User: The target is Dnd system-associated protein 4 from Gammaproteobacteria, possibly just one domain of it.

Its sequence is: MRRSRLMAEMFDWRELSVYRDVRFESLEERFCSTKGAESDTRIFKTVKELMVLAALVGYQLGEYEPLKSKTHATPIKLGTYAKTGHDAYIYLIALAKEPSLDMLKDENLRDAIGIFEGYCNSGLKHIDSWIMNNIGEPLVTNILFNQTLKYLIENE

The starting design, an 82-residue minibinder, is: SDFEEKLIRLVLKLFPDDDDDEEAEVLLESGDIKEFVNFQFLVFLLYVVNGGNEEVARIFRRLVSSIQKLRDRYSDDDDDDD

Structure prediction before any mutation:
Amino acid sequence: MRRSRLMAEMFDWRELSVYRDVRFESLEERFCSTKGAESDTRIFKTVKELMVLAALVGYQLGEYEPLKSKTHATPIKLGTYAKTGHDAYIYLIALAKEPSLDMLKDENLRDAIGIFEGYCNSGLKHIDSWIMNNIGEPLVTNILFNQTLKYLIENE
Amino acid sequence: SDFEEKLIRLVLKLFPDDDDDEEAEVLLESGDIKEFVNFQFLVFLLYVVNGGNEEVARIFRRLVSSIQKLRDRYSDDDDDDD
């Protein structure tokens, strides 16, 4: 669909897909309530919350890993992120990487999502690695929390 | 706690309730956006760990709402999604 006039009424940014690599499905099942996580390993209610953490981890580490289209898991729509306010992290990370308010325009949101997806992909890889090396440690989030909090207090 | 109080003060310093595009542009030009990402990371983690705390939940919603308002100004949508 190429013509902008044909698309003017039809374009709905809420229908944009936010993808993740299917290889992290067992991580999702371990930590997300909506994927059936047990109470002793449950950290997140939803997969999108895990994805936000992952993107923040990838951004903090400065590691970006483009997503391959062949390996996409079932996406979560941007509108789903928006209903809970988690879309804010997509915009924030995009602005931090590309500091131009033009990134927030509807026609540029695909690019903003792409930035988020790449950081999310690298972040999921790191989280997965930390879990494999620390089986039974529920504290990956707490470790990141403690490091971030310490940084905030020291730079006040 | 002391940590939450410091976080609240820093959030209010960086994103006042009546922000406009001009303040967002200042944040981008100064490079302070990276510090703001760090604060949002912390608030996100606090919300995940302790979302039952009303003060944490309120801070989370406020930060999120500020960014969503900024995005709404650049959206072609004329209406809120109320």

Where does it sit?

Model: On a mostly helical surface, where the target's L53, L56, Y89, L92 and F145 form a hydrophobic patch, with polar residues such as D87 and D106 further along. All structures and binding effects here are computed, not measured.

User: With this as the template, what do the binder replacements F3Y, K34I and L45A do together?

Model: F3 rests on the target's L149 and I153, K34 grazes its Y59, and L45 covers its F145. Computed binding falls sharply, and no reliable pose emerges. Lost cover on F145 may contribute, but the replacements cannot be judged separately.

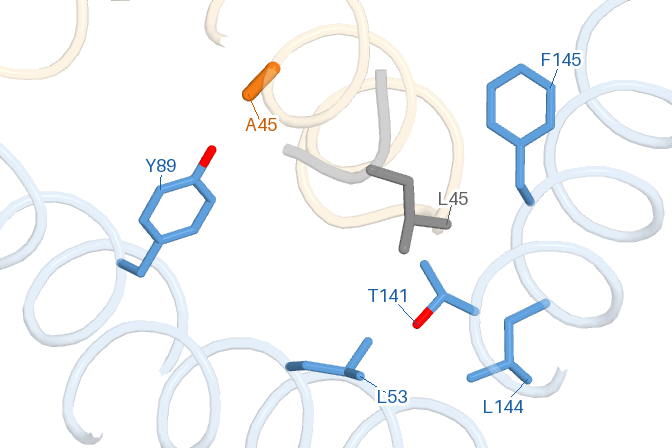
L45A, laid onto the earlier pose near the target's L53, L144 and F145, with the old side chain gray, the new one orange and target residues blue. Here and below, any dashes link polar atoms that lie close in one sampled model; the description keeps to bonds found in a majority of the models.

User: What about D78E?

Model: D78, in the binder's tail, has no lasting target contact. Predicted binding is essentially unchanged. Glutamate keeps the charge and finds no partner either, though binder Q40 loses its hydrogen bond to the target's Y89. The template stays.

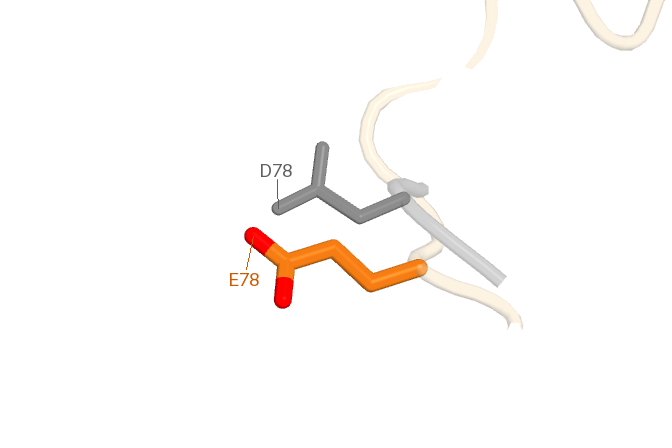
D78E, with no target residue close enough to draw.

User: And F44Y?

Model: The binder's F44, in helix 3, nestles among the target's F44, E49, V52, L53, L56 and Y89. Computed binding holds about level. Tyrosine keeps most of that packing and hydrogen-bonds to the backbone of target E49, while binder Q40 lets go of Y89. Gains and losses may cancel, and phenylalanine stays.

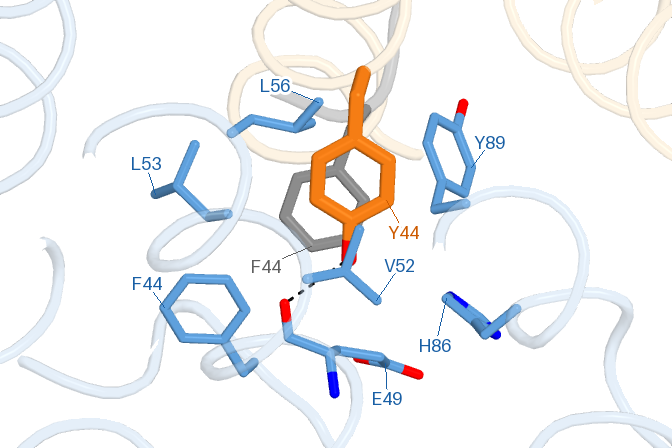
F44Y among the target's E49, V52, L53, L56 and Y89.

User: Suppose it is F44D instead.

Model: This removes the ring from that same pocket, and is predicted to weaken binding. Aspartate hydrogen-bonds to the target's Y89 but reaches none of the other pocket residues. A short, charged group is probably a poor substitute for a ring among leucines.

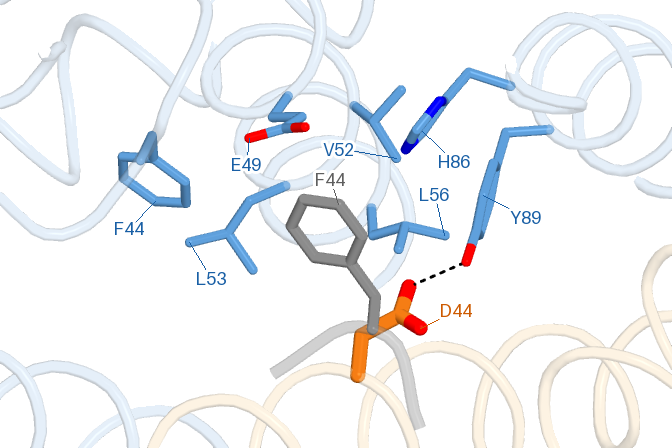
F44D beside the target's L53, L56 and Y89.

User: How does L46A fare?

Model: L46, also in helix 3, leans on the target's F145. The replacement is predicted to strengthen binding, and this design becomes the template. Alanine makes no lasting target contact, and binder L28 loses the target's P99 and L101, so contacts don't explain the gain. A small, helix-friendly residue may let the helix settle better.

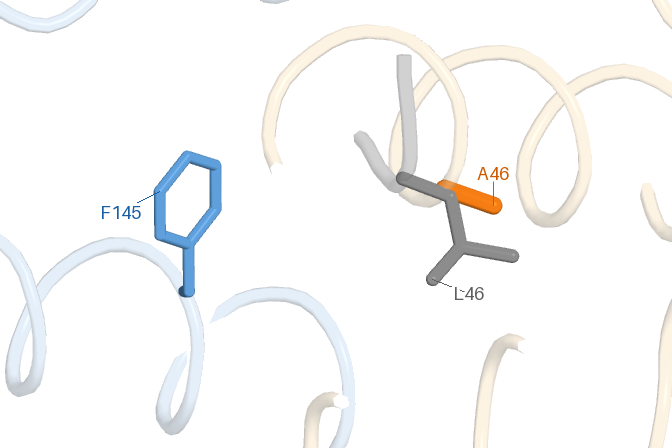
L46A near the target's F145.

User: What happens with Q68R?

Model: Q68, in helix 4, hydrogen-bonds to the target's D87 and the backbone of its A82. Computed binding goes down steeply. Arginine forms a salt bridge with D87, but both original hydrogen bonds go, and binder F60, V64 and R71 each lose some packing. The longer side chain may disturb how the helix lies, despite its complementary charge.

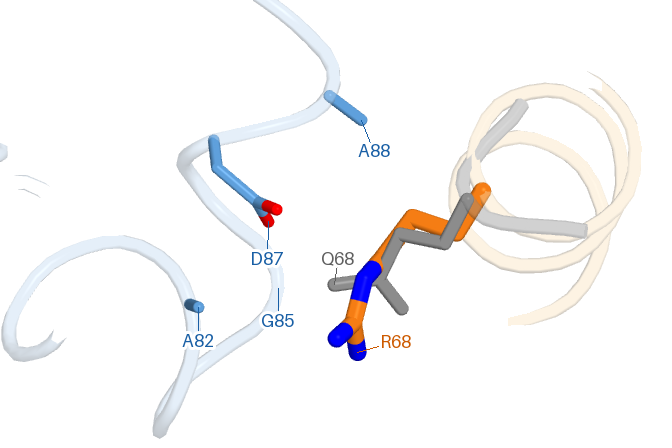
Q68R near the target's A82 and D87.

User: How about I33L, L42W and D77S?

Model: I33 touches the target's L95 and A96, L42 touches its L152, and D77 bonds with its W13 and R14. Together they are predicted to weaken binding greatly. L33 keeps the same partners and W42 adds target L149, but S77 trades its polar bonds for contact with target E107, and binder Q68 loses its bond to A82. No single cause stands out.

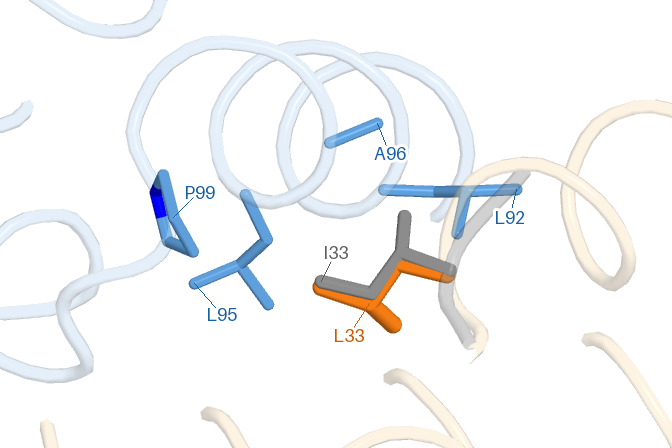
I33L beside the target's L95 and A96.

User: And F44G, L45K and R61D?

Model: Binder F44 fills its pocket, L45 covers the target's F145 and T148, and R61 has no regular partner. There is a large drop in computed binding. The pose shifts, G44 and D61 hold nothing, and the new lysine only brushes T148. Stripping out neighbouring hydrophobic side chains is a plausible cause, though not an isolated one.

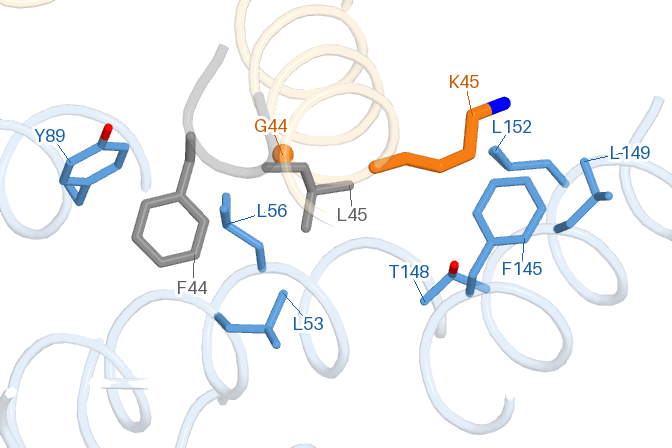
F44G and L45K near the target's L53, L56, F145 and T148.

User: What do K34D, N38L and F60I do?

Model: K34 skims the target's Y59, N38 hydrogen-bonds to its Q60, and F60 lies against its H86 and Y89. Computed binding goes down. D34 gains a hydrogen bond to Y59, but L38 merely packs against Q60 and I60 hardly reaches Y89. The lost ring and polar bond may outweigh that gain.

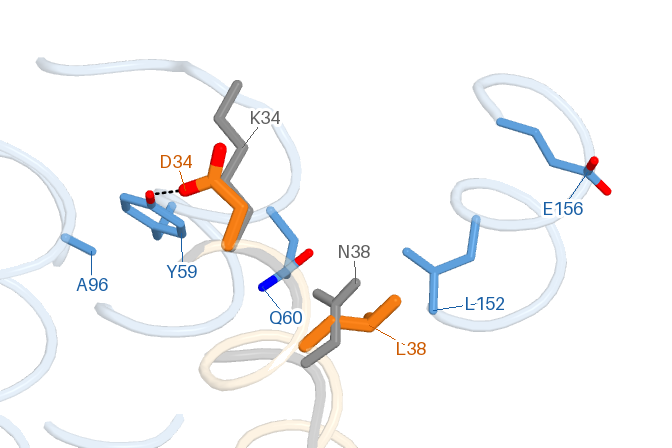
N38L and K34D near the target's Y59 and Q60.

User: What about A46V?

Model: The template's A46 has no persistent target contact. Valine is predicted to weaken binding severely. It finds no partner either, while binder N38 and F60 lose the target's Q60 and H86, respectively. Alanine outperforms both leucine and valine, so space may be tight here, and valine's branching also suits helices poorly.

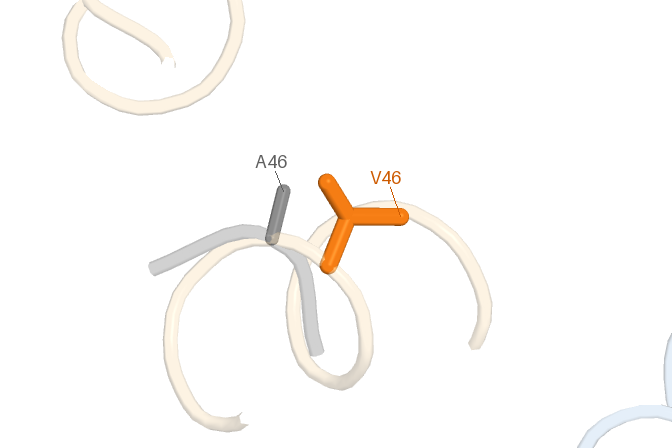
A46V, with no target residue within drawing range.

User: And L70F?

Model: L70, in helix 4, meets the target's L104. Predicted binding drops heavily. With no trustworthy pose there are no new contacts to read, although the ring may be too bulky for this spot.

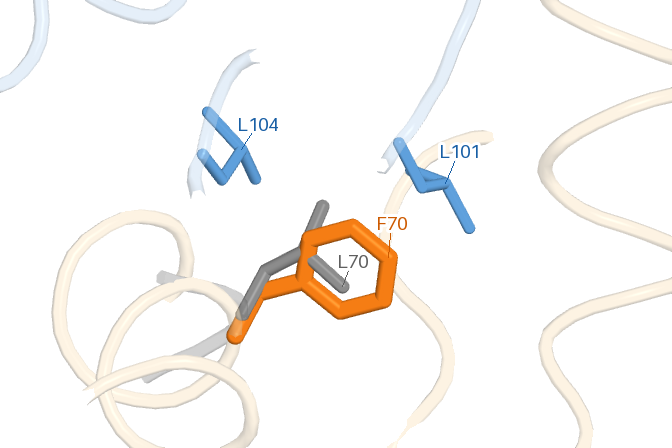
L70F near the target's L101 and L104.

User: What do F3I, R71S and D77S give?

Model: F3 lies on the target's N146 and L149. R71 packs against its W13, Y91, L104 and L109 and forms a salt bridge with D106, while D77 bonds with its W13 and R14. Computed binding goes up, making this design the template.

The pose shifts. Neither serine holds the target, and I3 now sits on the target's L101, L104 and K105. Helix 1 takes over the surface that helix 4 occupied, with binder K6 in R71's former place. The rearrangement probably underlies the gain, but no one replacement can be credited.

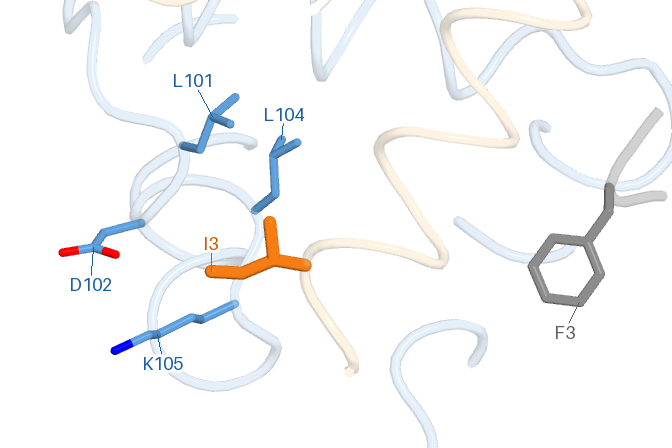
F3I near the target's L101, L104 and K105, with the old binder laid onto the new pose.

User: How does F39L do?

Model: F39, in helix 3, has no stable contact with the target. The replacement is predicted to weaken binding substantially. Leucine has none either, so the interface offers no explanation. The ring may support the binder's own fold.

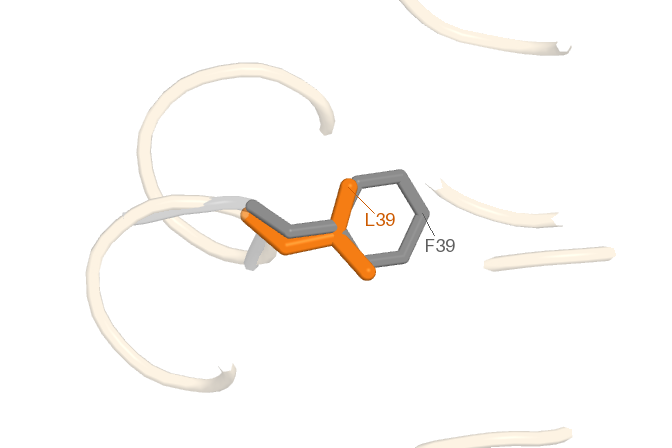
F39L, with no target residue near enough to show.

User: And F41Y, S75G and D76S?

Model: F41 sits among the target's L53, L56, V57, Q60 and T148, while S75 and D76 are now disengaged. Computed binding stays about the same. Y41 keeps the packing and adds a hydrogen bond to T148, and G75 and S76 remain free. The pocket appears to accept either ring, and the template is unchanged.

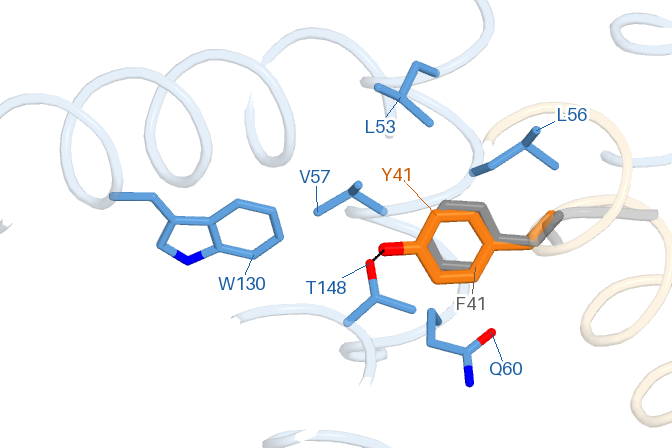
F41Y among the target's L53, L56, V57, Q60 and T148.

User: What about R9L, K13Q and E54Q?

Model: R9 forms a salt bridge with the target's D87 and hydrogen-bonds to its A82 backbone. K13 bonds to the backbone of target T84, and E54 has no steady partner. Computed binding plunges, leaving no dependable pose. Losing helix 1's polar anchors could be responsible, though their separate roles are untested.

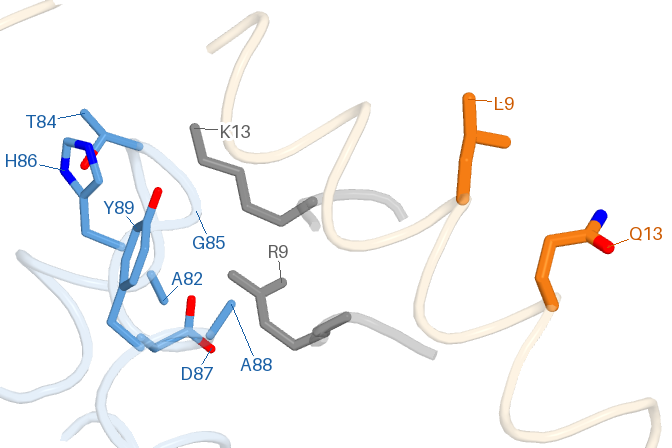
R9L and K13Q, laid onto the earlier pose near the target's A82, T84 and D87.

User: And K6N, F36S and V49G?

Model: K6 lies along the target's W13, Y91, L104 and L109 and pairs with its D106. F36 touches target L92, and V49 touches target T141. A large loss of binding is predicted, and the pose is too uncertain to interpret. Each replacement removes nonpolar surface and K6N also removes a charge, so several causes are possible.

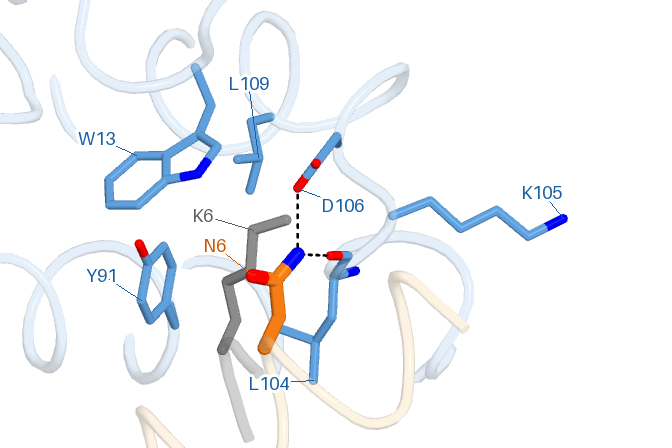
K6N near the target's W13, Y91, L104 and D106.

User: What does E29R do?

Model: E29, in helix 2, rests against the target's L101. Computed binding goes down markedly. Arginine makes no lasting contact, and binder E25 and L28 lose the target's L101 and L95, respectively. Reversing the charge may displace helix 2, although E29 has no salt bridge with the target to lose.

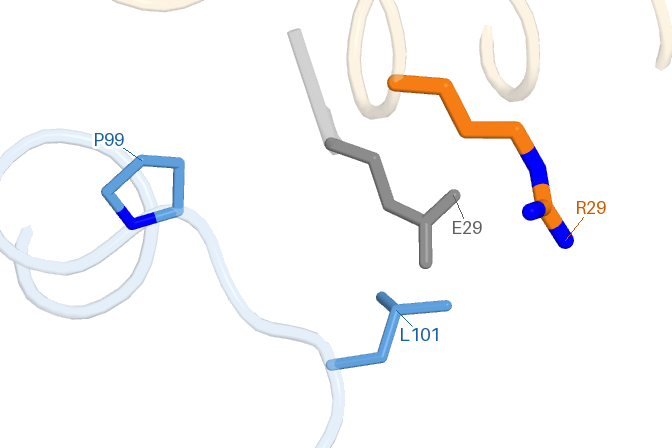
E29R near the target's P99 and L101.

User: How about K6D, L7K and F36L?

Model: K6 occupies its groove beside the target's D106, L7 touches target L101, and F36 touches target L92. The combination is predicted to weaken binding. The pose shifts: D6 disengages, K7 picks up the target's W13, Y91 and L109, and L36 keeps L92. The neighbouring lysine seems to stand in only partly, since it makes no salt bridge to D106.

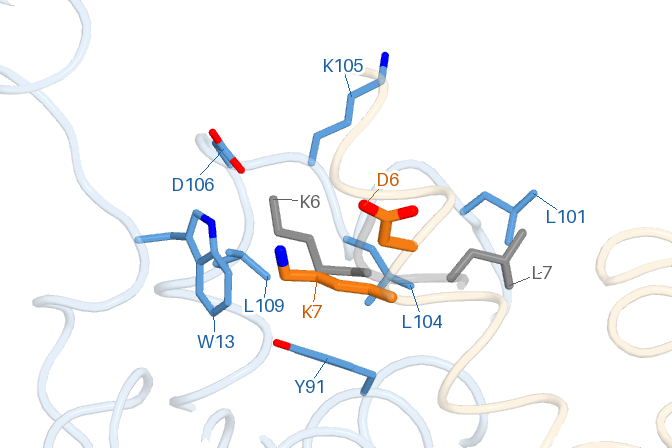
K6D and L7K near the target's W13, Y91, D106 and L109.

User: Which design is best overall?

Model: The one carrying L46A, F3I, R71S and D77S. It has a confidently modelled interface and is predicted to bind far better than the start.

Its sequence is: SDIEEKLIRLVLKLFPDDDDDEEAEVLLESGDIKEFVNFQFLVFLAYVVNGGNEEVARIFRRLVSSIQKLSDRYSDSDDDDD

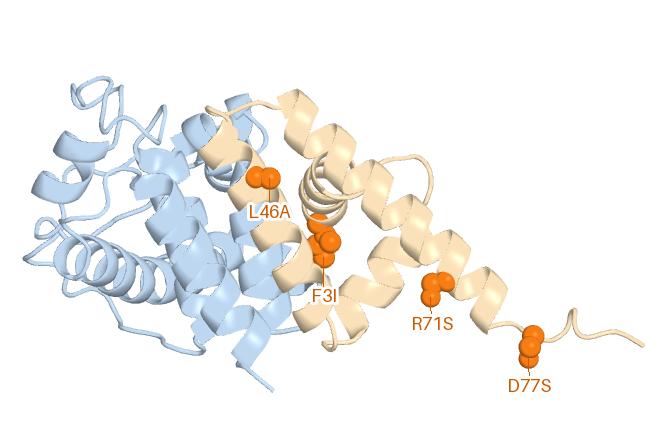
The whole final complex, with the target pale blue, the binder pale orange and side chains that differ from the start as orange spheres.

User: So what does this target want from a binder?

Model: The predictions favor a hydrophobic helix 3, with aromatic rings at binder positions 41 and 44 against the target's L53 and L56, and leucine at 45 over its F145. Position 46 does best as alanine, and F39 and E29 are worth keeping.

They also favor a long, positive side chain that lies along the target's W13 and Y91 and reaches D106, a role filled first by binder R71 and then by K6. In the final pose, binder I3 covers the target's L101 and L104, while R9 and K13 bond to the stretch from target A82 to D87, though their support comes only from combined replacements.

The predictions argue against aspartate at binder position 44, larger side chains at 46, and assuming that an extra hydrogen bond or salt bridge will pay off when surrounding contacts are lost.